# Fitting a nanobody to a bacterial acetyltransferase

How does a binder grip a surface where small nonpolar side chains lie among charged and polar ones? Alanine, valine and proline offer little area to bury, while acids and amides need new partners when they give up water. A site on a bacterial acetyltransferase poses this problem for a nanobody.

Target sequence: MSEPTITDVPEQHRYEISVDGVRAGLAAYHDSGDQRDFHHTEIDKAFGGQGLASKLIAYALADTKAAGKQIVPSCSFVEAYVAKHPEYAAQ

Starting nanobody: QVQLVESGGGLVQAGGSLRLSCAASGFTVSSSTSRWYRQAPGKEREWVAAITSRGSETYYADSVKGRFTISRDNAKNTVYLQMNSLKPEDTAVYYCNVLYRTSSGRFLYYWGQGTQVTVSA

Predicted complex (target, then binder):
Amino acid sequence: MSEPTITDVPEQHRYEISVDGVRAGLAAYHDSGDQRDFHHTEIDKAFGGQGLASKLIAYALADTKAAGKQIVPSCSFVEAYVAKHPEYAAQ
Amino acid sequence: QVQLVESGGGLVQAGGSLRLSCAASGFTVSSSTSRWYRQAPGKEREWVAAITSRGSETYYADSVKGRFTISRDNAKNTVYLQMNSLKPEDTAVYYCNVLYRTSSGRFLYYWGQGTQVTVSA
């Protein structure tokens, strides 16, 4: 089983996660000043149940924090992730 | 104008219960993530619990799991923290915290003023 690949695709305003060259999901964002608003997360049904959404969001939030941007957790998956990982809560 | 008012704190003996309230005005709590934090004298503020904007997903710090329950009453625009089996180490000022979108479109984490909880041995 191949490790998933996660990339930022800034021209599409999203992070993408792929498995064996097939896009399995995305985390869409909107930047406004120093804030990155994660408003939509999706994983293709064919790839469900493999923890890919958590991997995608873990990467995306770490990358966003390293870029010095404030994380705004608008979509429900990112909200839940930030609630469980207090290092990303309340800035 | 956005306001958050915590209430329900007080003095309680170990093993007792308290229910904290965080009443919001100027925005709807069901449209934002709400959190409780606490801070004891001389210690760092620590996260306690969270409830997501879209529903019943709730999360807790390990130190309070099974004893504390976060909930929301949308009709009263209020977030609650039910604290059971209280211990002296739960003594702290408790703060509610919400994500708020300003009229300019920026998101801010907004804090209440806090309510004191004191648990005597």

Every structure and outcome here is computed, with no binding measurements behind it. Numbering runs sequentially along each chain, without an antibody scheme. Each variant is made from, and compared with, the best design so far, called the template.

## 1. L99F, R101K and F107Y

All three replacements lie in CDR3 of the starting nanobody, which has no reliably modelled position on the target. Does this variant clear the bar set by the template?

Result: Yes, it is predicted to surpass it by far, and becomes the template. F99 rests against target Q70, V72 and P73. Y107 touches target V72 and hydrogen-bonds through its backbone to target Q35, while K101 finds no lasting partner. The two rings plausibly cover exposed strand surface, but no single replacement can take the credit.

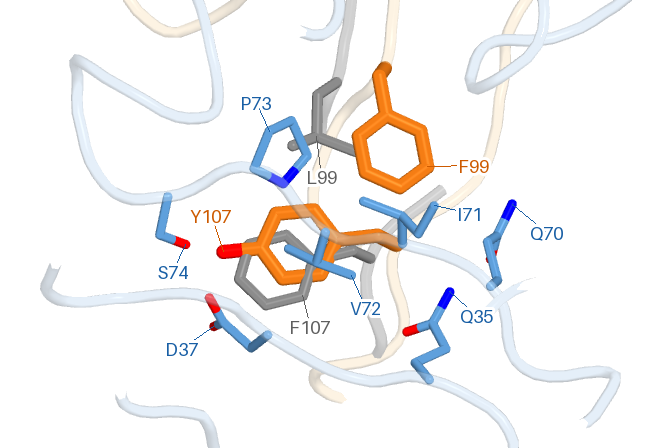
F107Y and L99F near target Q35, Q70, V72 and P73, with old side chains gray, new ones orange and target residues blue. Only one of the repeated predictions is pictured each time, with dashes for its possible hydrogen bonds; a bond that most other predictions lack is treated as absent in the text.

## 2. R54M

Binder R54, in CDR2, has no stable contact with the target. What is the binding outcome of R54M?

Result: A predicted reduction, so R54 stays. Methionine makes no stable contact either, leaving the loss unexplained.

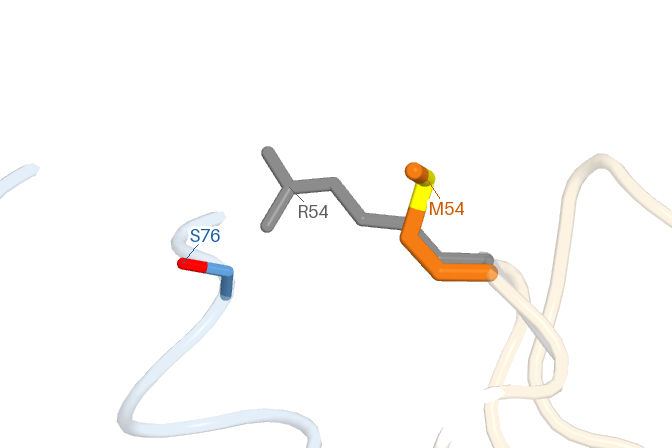
R54M near target S76.

## 3. A50I, Y59T and Y107W

In CDR2, A50 touches target A83, and Y59 lies against target A83 and K84. In CDR3, Y107 engages target Q35 and V72. Is binding tighter, looser or the same with these replacements?

Result: Far looser, by prediction, and the template stands. No convincing complex forms. Crowding at positions 50 and 107 or loss of the ring at 59 could each contribute.

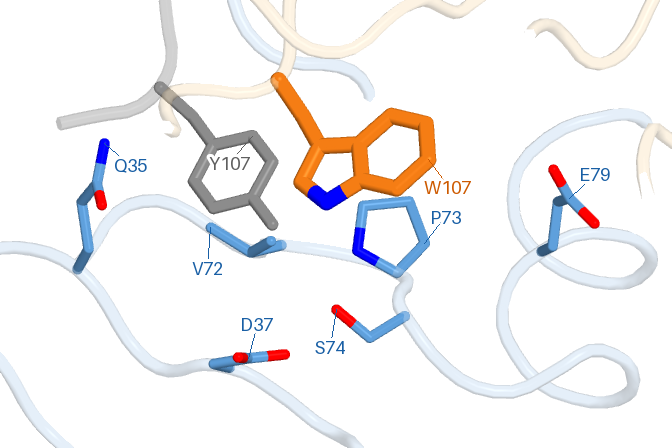
Y107W near target Q35, V72 and S74.

## 4. R35L

Binder R35, in CDR1, leans on target A89. Is R35L predicted to improve on the template?

Result: No, it is a large step backward, with no dependable binding position. Although alanine is nonpolar, leucine may be too short to reach it, or arginine's charged end may support the nearby structure.

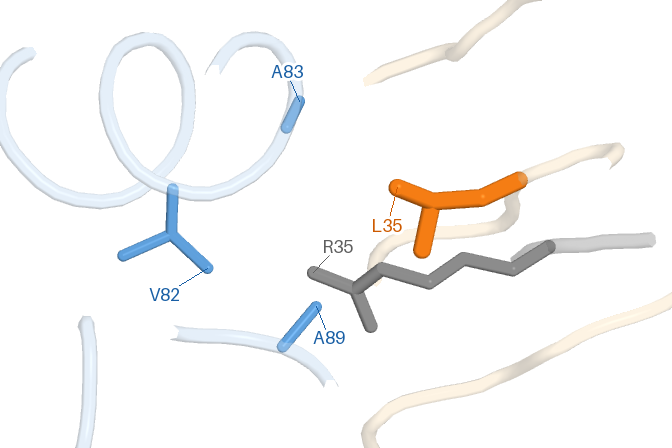
R35L near target V82, A83 and A89.

## 5. T52S, Y107H and Y109M

T52 in CDR2 touches target E79. In CDR3, Y107 meets target Q35 and V72, while Y109 covers target A89 and A90 and hydrogen-bonds to the latter's backbone. Do these replacements reduce affinity?

Result: Yes, predicted affinity falls sharply, and the placement becomes uncertain. Methionine lacks tyrosine's hydroxyl, and the other two replacements shrink contacting side chains, but their effects cannot be separated.

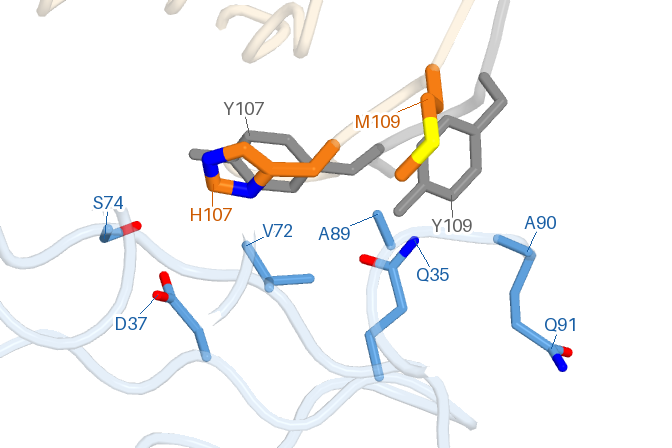
Y107H and Y109M near target Q35, V72, A89 and A90.

## 6. T58A

Binder T58, in CDR2, has no regular partner on the target. Does T58A count as stronger, weaker or unchanged?

Result: A stronger predicted binder, and the new template. A58 has no partner either, so contacts do not explain the gain. An indirect effect on neighbouring Y59 is possible.

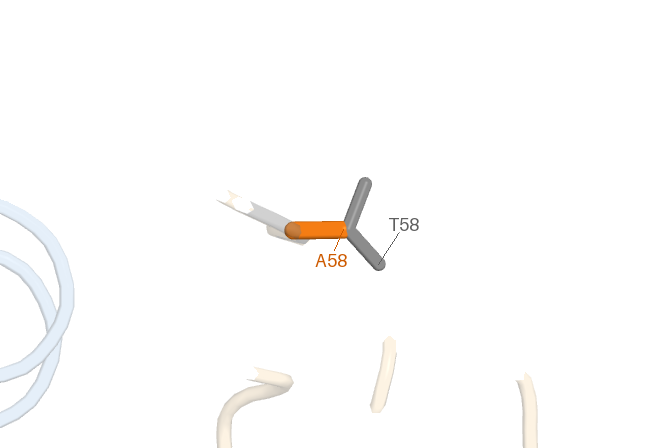
T58A, with no target residue close enough to draw.

## 7. L108E

Binder L108 lies between two contacting CDR3 tyrosines but makes no sustained target contact itself. Is L108E at least as good as the template?

Result: Yes, it is predicted to be better, and is carried forward. E108 adds no steady contact to account for this. Glutamate may simply suit a water-facing position better than leucine.

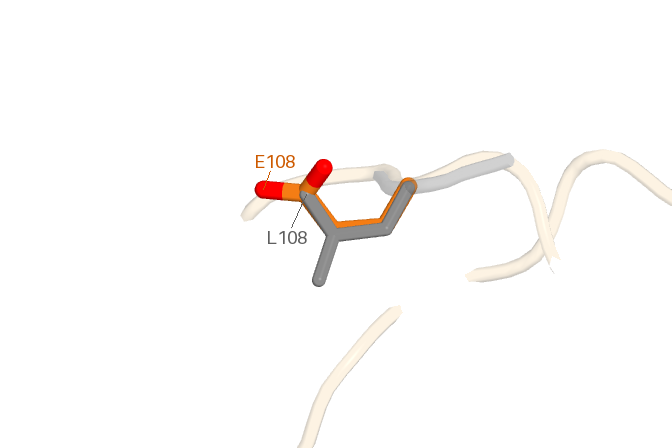
L108E, with no target residue near enough to show.

## 8. S53R, Y59I and R106K

In CDR2, S53 hydrogen-bonds to target E79 through both backbone and side chain, and Y59 covers target A83 and K84. In CDR3, R106 forms a salt bridge with target D34 and touches Q35. What happens to binding?

Result: A large predicted reduction, with no credible docking. Lysine keeps the charge but changes its geometry, and arginine may not fit where serine does. Any of the three replacements could be responsible.

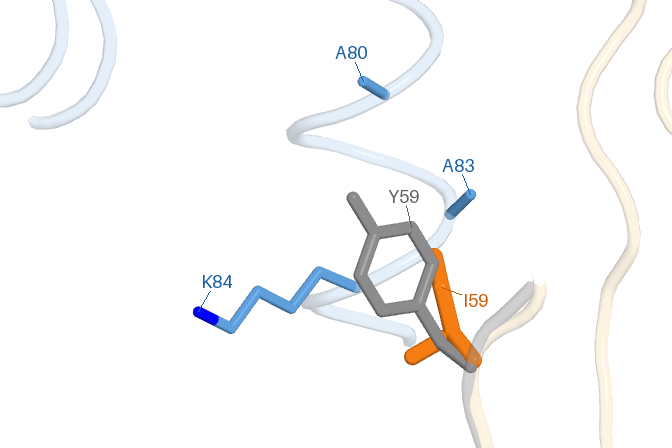
Y59I near target A80, A83 and K84, with the variant laid onto the earlier design's pose.

## 9. Y59L

Here binder Y59, which rests on target A83 and K84, changes alone. What is the verdict on Y59L: tighter, looser or the same?

Result: Much looser in the prediction, with no well-defined complex. Nonpolar character alone seems insufficient. Tyrosine's long, flat side chain probably spans this helical surface better than a branched one.

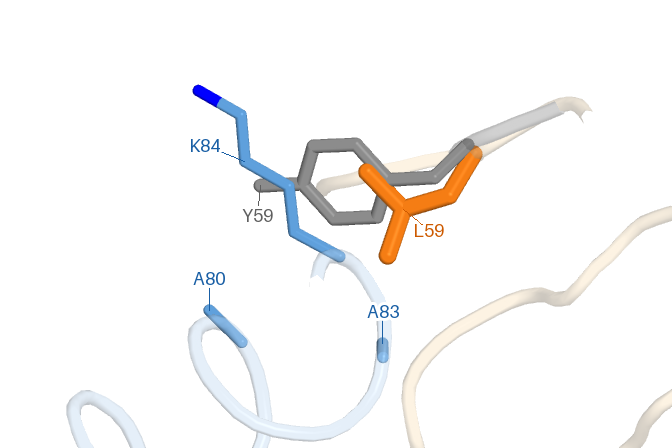
Y59L overlaid on the earlier design's pose, beside target A80, A83 and K84.

## 10. T33I, N97I and F99Y

T33 in CDR1 makes backbone and side-chain hydrogen bonds to target E79. In CDR3, N97 grazes target A90, and F99 covers target Q70, V72 and P73. Is this variant expected to be an improvement?

Result: No, it is a major setback, and cannot be placed reliably. Removing polar groups at 33 and 97, or adding a hydroxyl to the packed ring at 99, might be to blame.

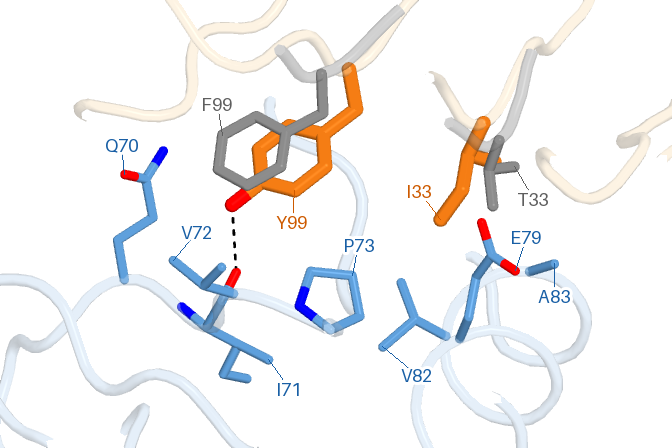
F99Y and T33I near target Q70, V72, P73 and E79.

## 11. N97Q

Binder N97 only brushes target A90. Does N97Q, which lengthens the side chain by one carbon, lower affinity?

Result: Yes, computed affinity drops greatly. Q97 still brushes A90, but binder framework residues Y37 and W111 no longer pack against it. The longer amide may disturb their fit around the target's tail.

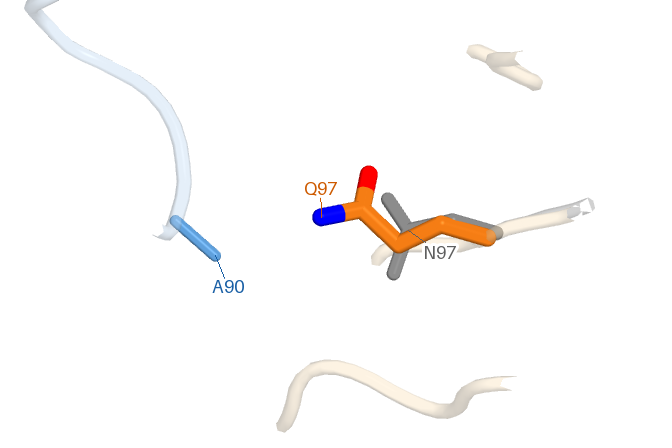
N97Q beside target A90.

## 12. T52V

In the current template, binder T52 touches target E79 and A80. Where does T52V belong: stronger, weaker or no change?

Result: No meaningful change is predicted, and the template keeps T52. V52 touches E79, though no longer A80. Valine resembles threonine in shape, suggesting that the hydroxyl is dispensable here.

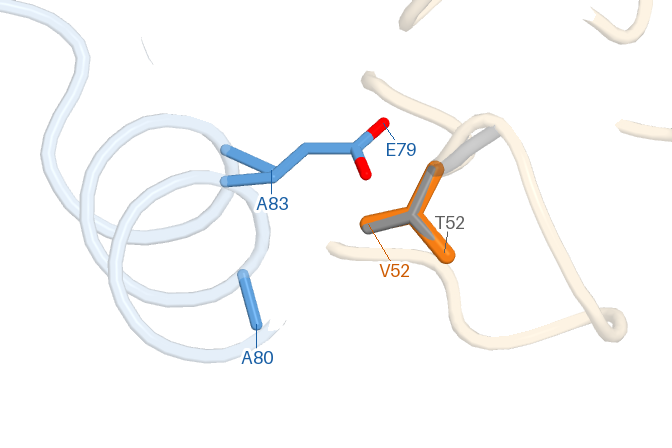
T52V near target E79, A80 and A83.

## 13. T33I

Binder T33 hydrogen-bonds to target E79 through its backbone and hydroxyl. Does T33I alone measure up to the template?

Result: No, it is predicted to fall short. I33 rests against target E79 and A83 without those bonds. Binder Y37 also loses its packing against target A90, as does binder T52 against E79. Nonpolar contact apparently cannot fully replace hydrogen bonding to a carboxylate.

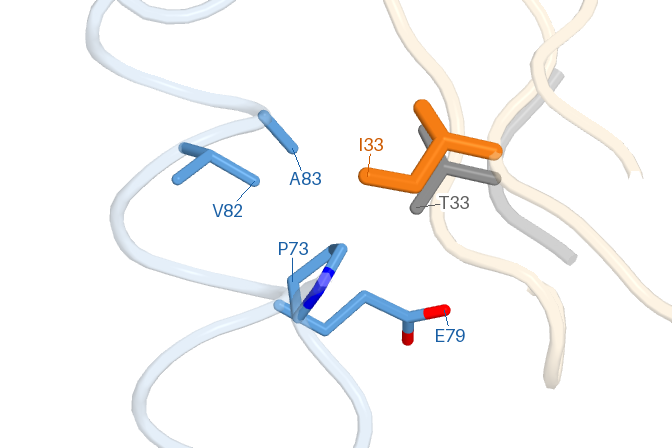
T33I near target P73, E79 and A83.

## 14. T33S, F99A and Y107R

Binder T33 bonds to target E79, while binder F99 and Y107 cover the strand surface around target V72. How does binding respond to these replacements?

Result: With a steep predicted reduction and no settled binding position. Removing both rings probably strips away useful packing, though the serine may contribute too.

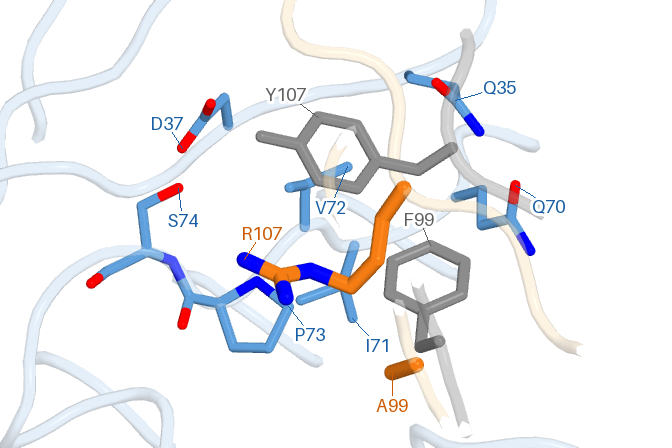
Y107R and F99A near target Q35, Q70, V72 and P73, superimposed on the earlier design's pose.

## 15. Y109R

Binder Y109 lies over target A89 and A90 and bonds to the A90 backbone. Does Y109R bind more tightly, more loosely or the same?

Result: Far more loosely, as modelled. R109 keeps the hydrogen bond and touches target A90 and Q91, and binder F99 now reaches A90. However, binder Y37 loses its bond and packing with A90, and W111 loses its packing there. The tyrosine ring may hold the target's tail against the framework.

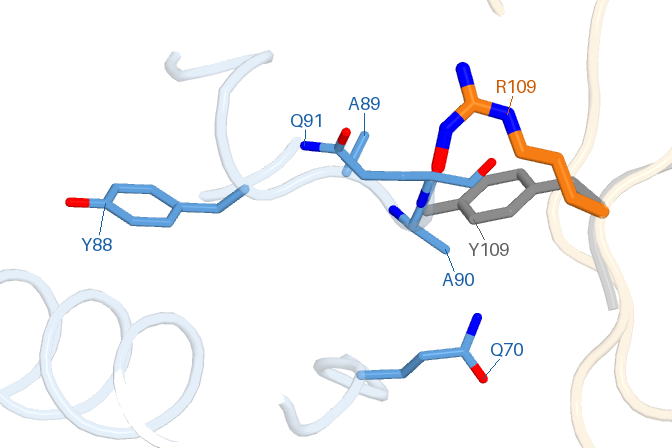
Y109R near target A89, A90 and Q91.

## 16. T33N

Binder T33, the hydrogen-bonding partner of target E79, becomes an amide. Is T33N predicted to outperform the template?

Result: No, it is far worse, and no trustworthy complex emerges. Asparagine can donate hydrogen bonds, but its different reach and branching probably fit this spot poorly.

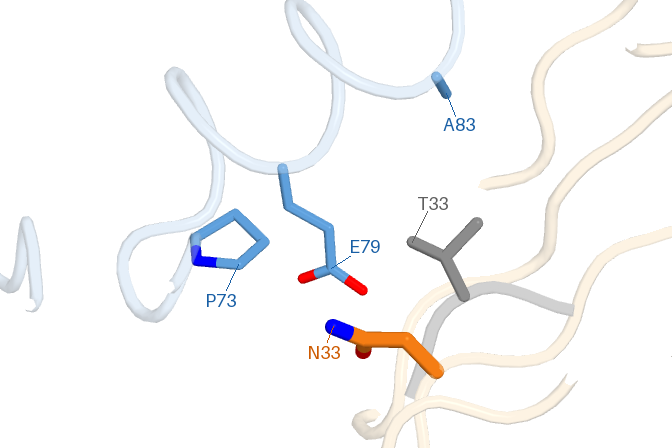
T33N near target P73, E79 and A83.

## 17. Y107P

Binder Y107 touches target V72 and bonds through its backbone to target Q35. Does Y107P weaken binding?

Result: Yes, expected affinity decreases greatly. P107 keeps both contacts, yet binder Y37 stops packing against target A90. The local contacts do not explain the loss, though proline may cover less surface or reshape CDR3.

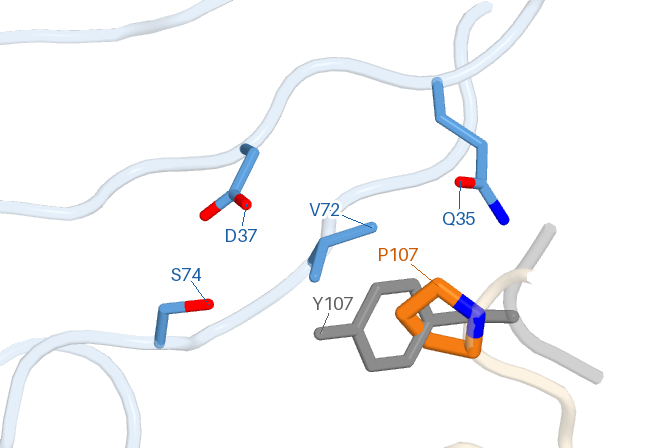
Y107P near target Q35 and V72.

## 18. T33S

Binder T33 holds target E79 by backbone and hydroxyl, and serine differs only by a missing methyl. Is T33S stronger, weaker or unchanged?

Result: A much weaker predicted binder, so T33 stays. S33 touches E79 without hydrogen-bonding to it, and binder Y37 loses its bond to the target A90 backbone. Threonine's methyl may both orient the hydroxyl and fill space, which would explain why similarly branched isoleucine suffers less than serine or asparagine.

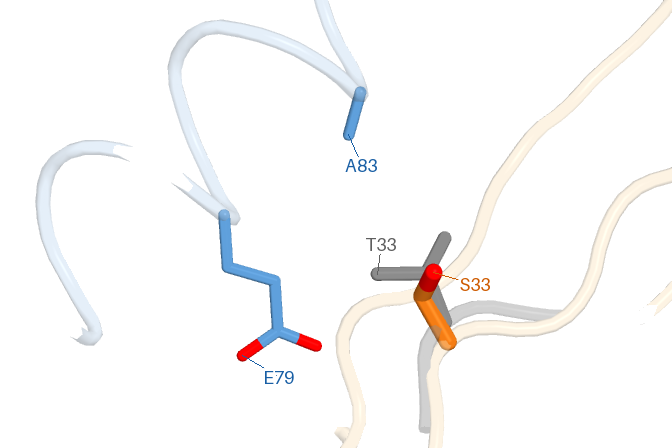
T33S near target E79 and A83.

## What does this target want from a binder?

The best design is variant 7, carrying T58A, L99F, R101K, F107Y and L108E. It has a confidently modelled interface and is predicted to bind far better than the start.

Final nanobody: QVQLVESGGGLVQAGGSLRLSCAASGFTVSSSTSRWYRQAPGKEREWVAAITSRGSEAYYADSVKGRFTISRDNAKNTVYLQMNSLKPEDTAVYYCNVFYKTSSGRYEYYWGQGTQVTVSA

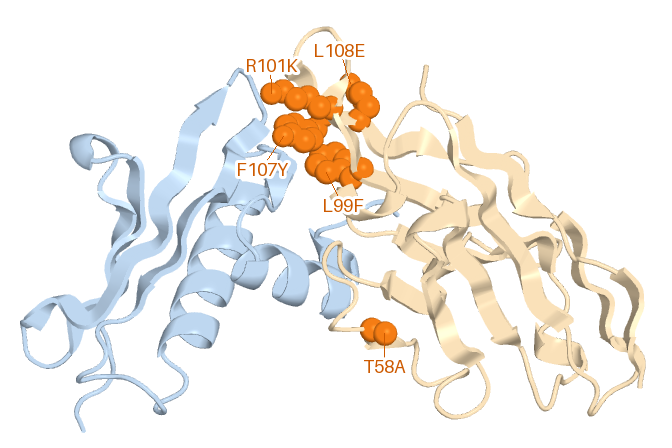
The whole final complex, with the target pale blue, the binder pale orange and side chains that differ from the start as orange spheres.

The predictions favor a grip on three parts of the target. At the helix, target E79 takes hydrogen bonds from binder T33 and S53, with threonine preferred at 33 and either threonine or valine accepted at 52. Small A50 and aromatic Y59 of the binder cover target A83.

On the strands, the favored designs place binder rings F99 and Y107 around target V72, with binder R106 pairing with nearby target D34. Positions 50, 53, 99 and 106 change only in combinations, so their individual needs are less certain.

At the tail, binder Y37, Y109 and W111 gather around target A90, and binder R35 reaches target A89. Several weaker predicted variants lose contacts here, even through replacements elsewhere.

Away from the contacts, the predictions favor binder R54, A58 and E108. They argue against leucine at 35 or 59, a longer amide at 97, proline at 107 and arginine at 109. Even a conservative replacement can be costly when it alters the shape that holds a hydrogen bond in place.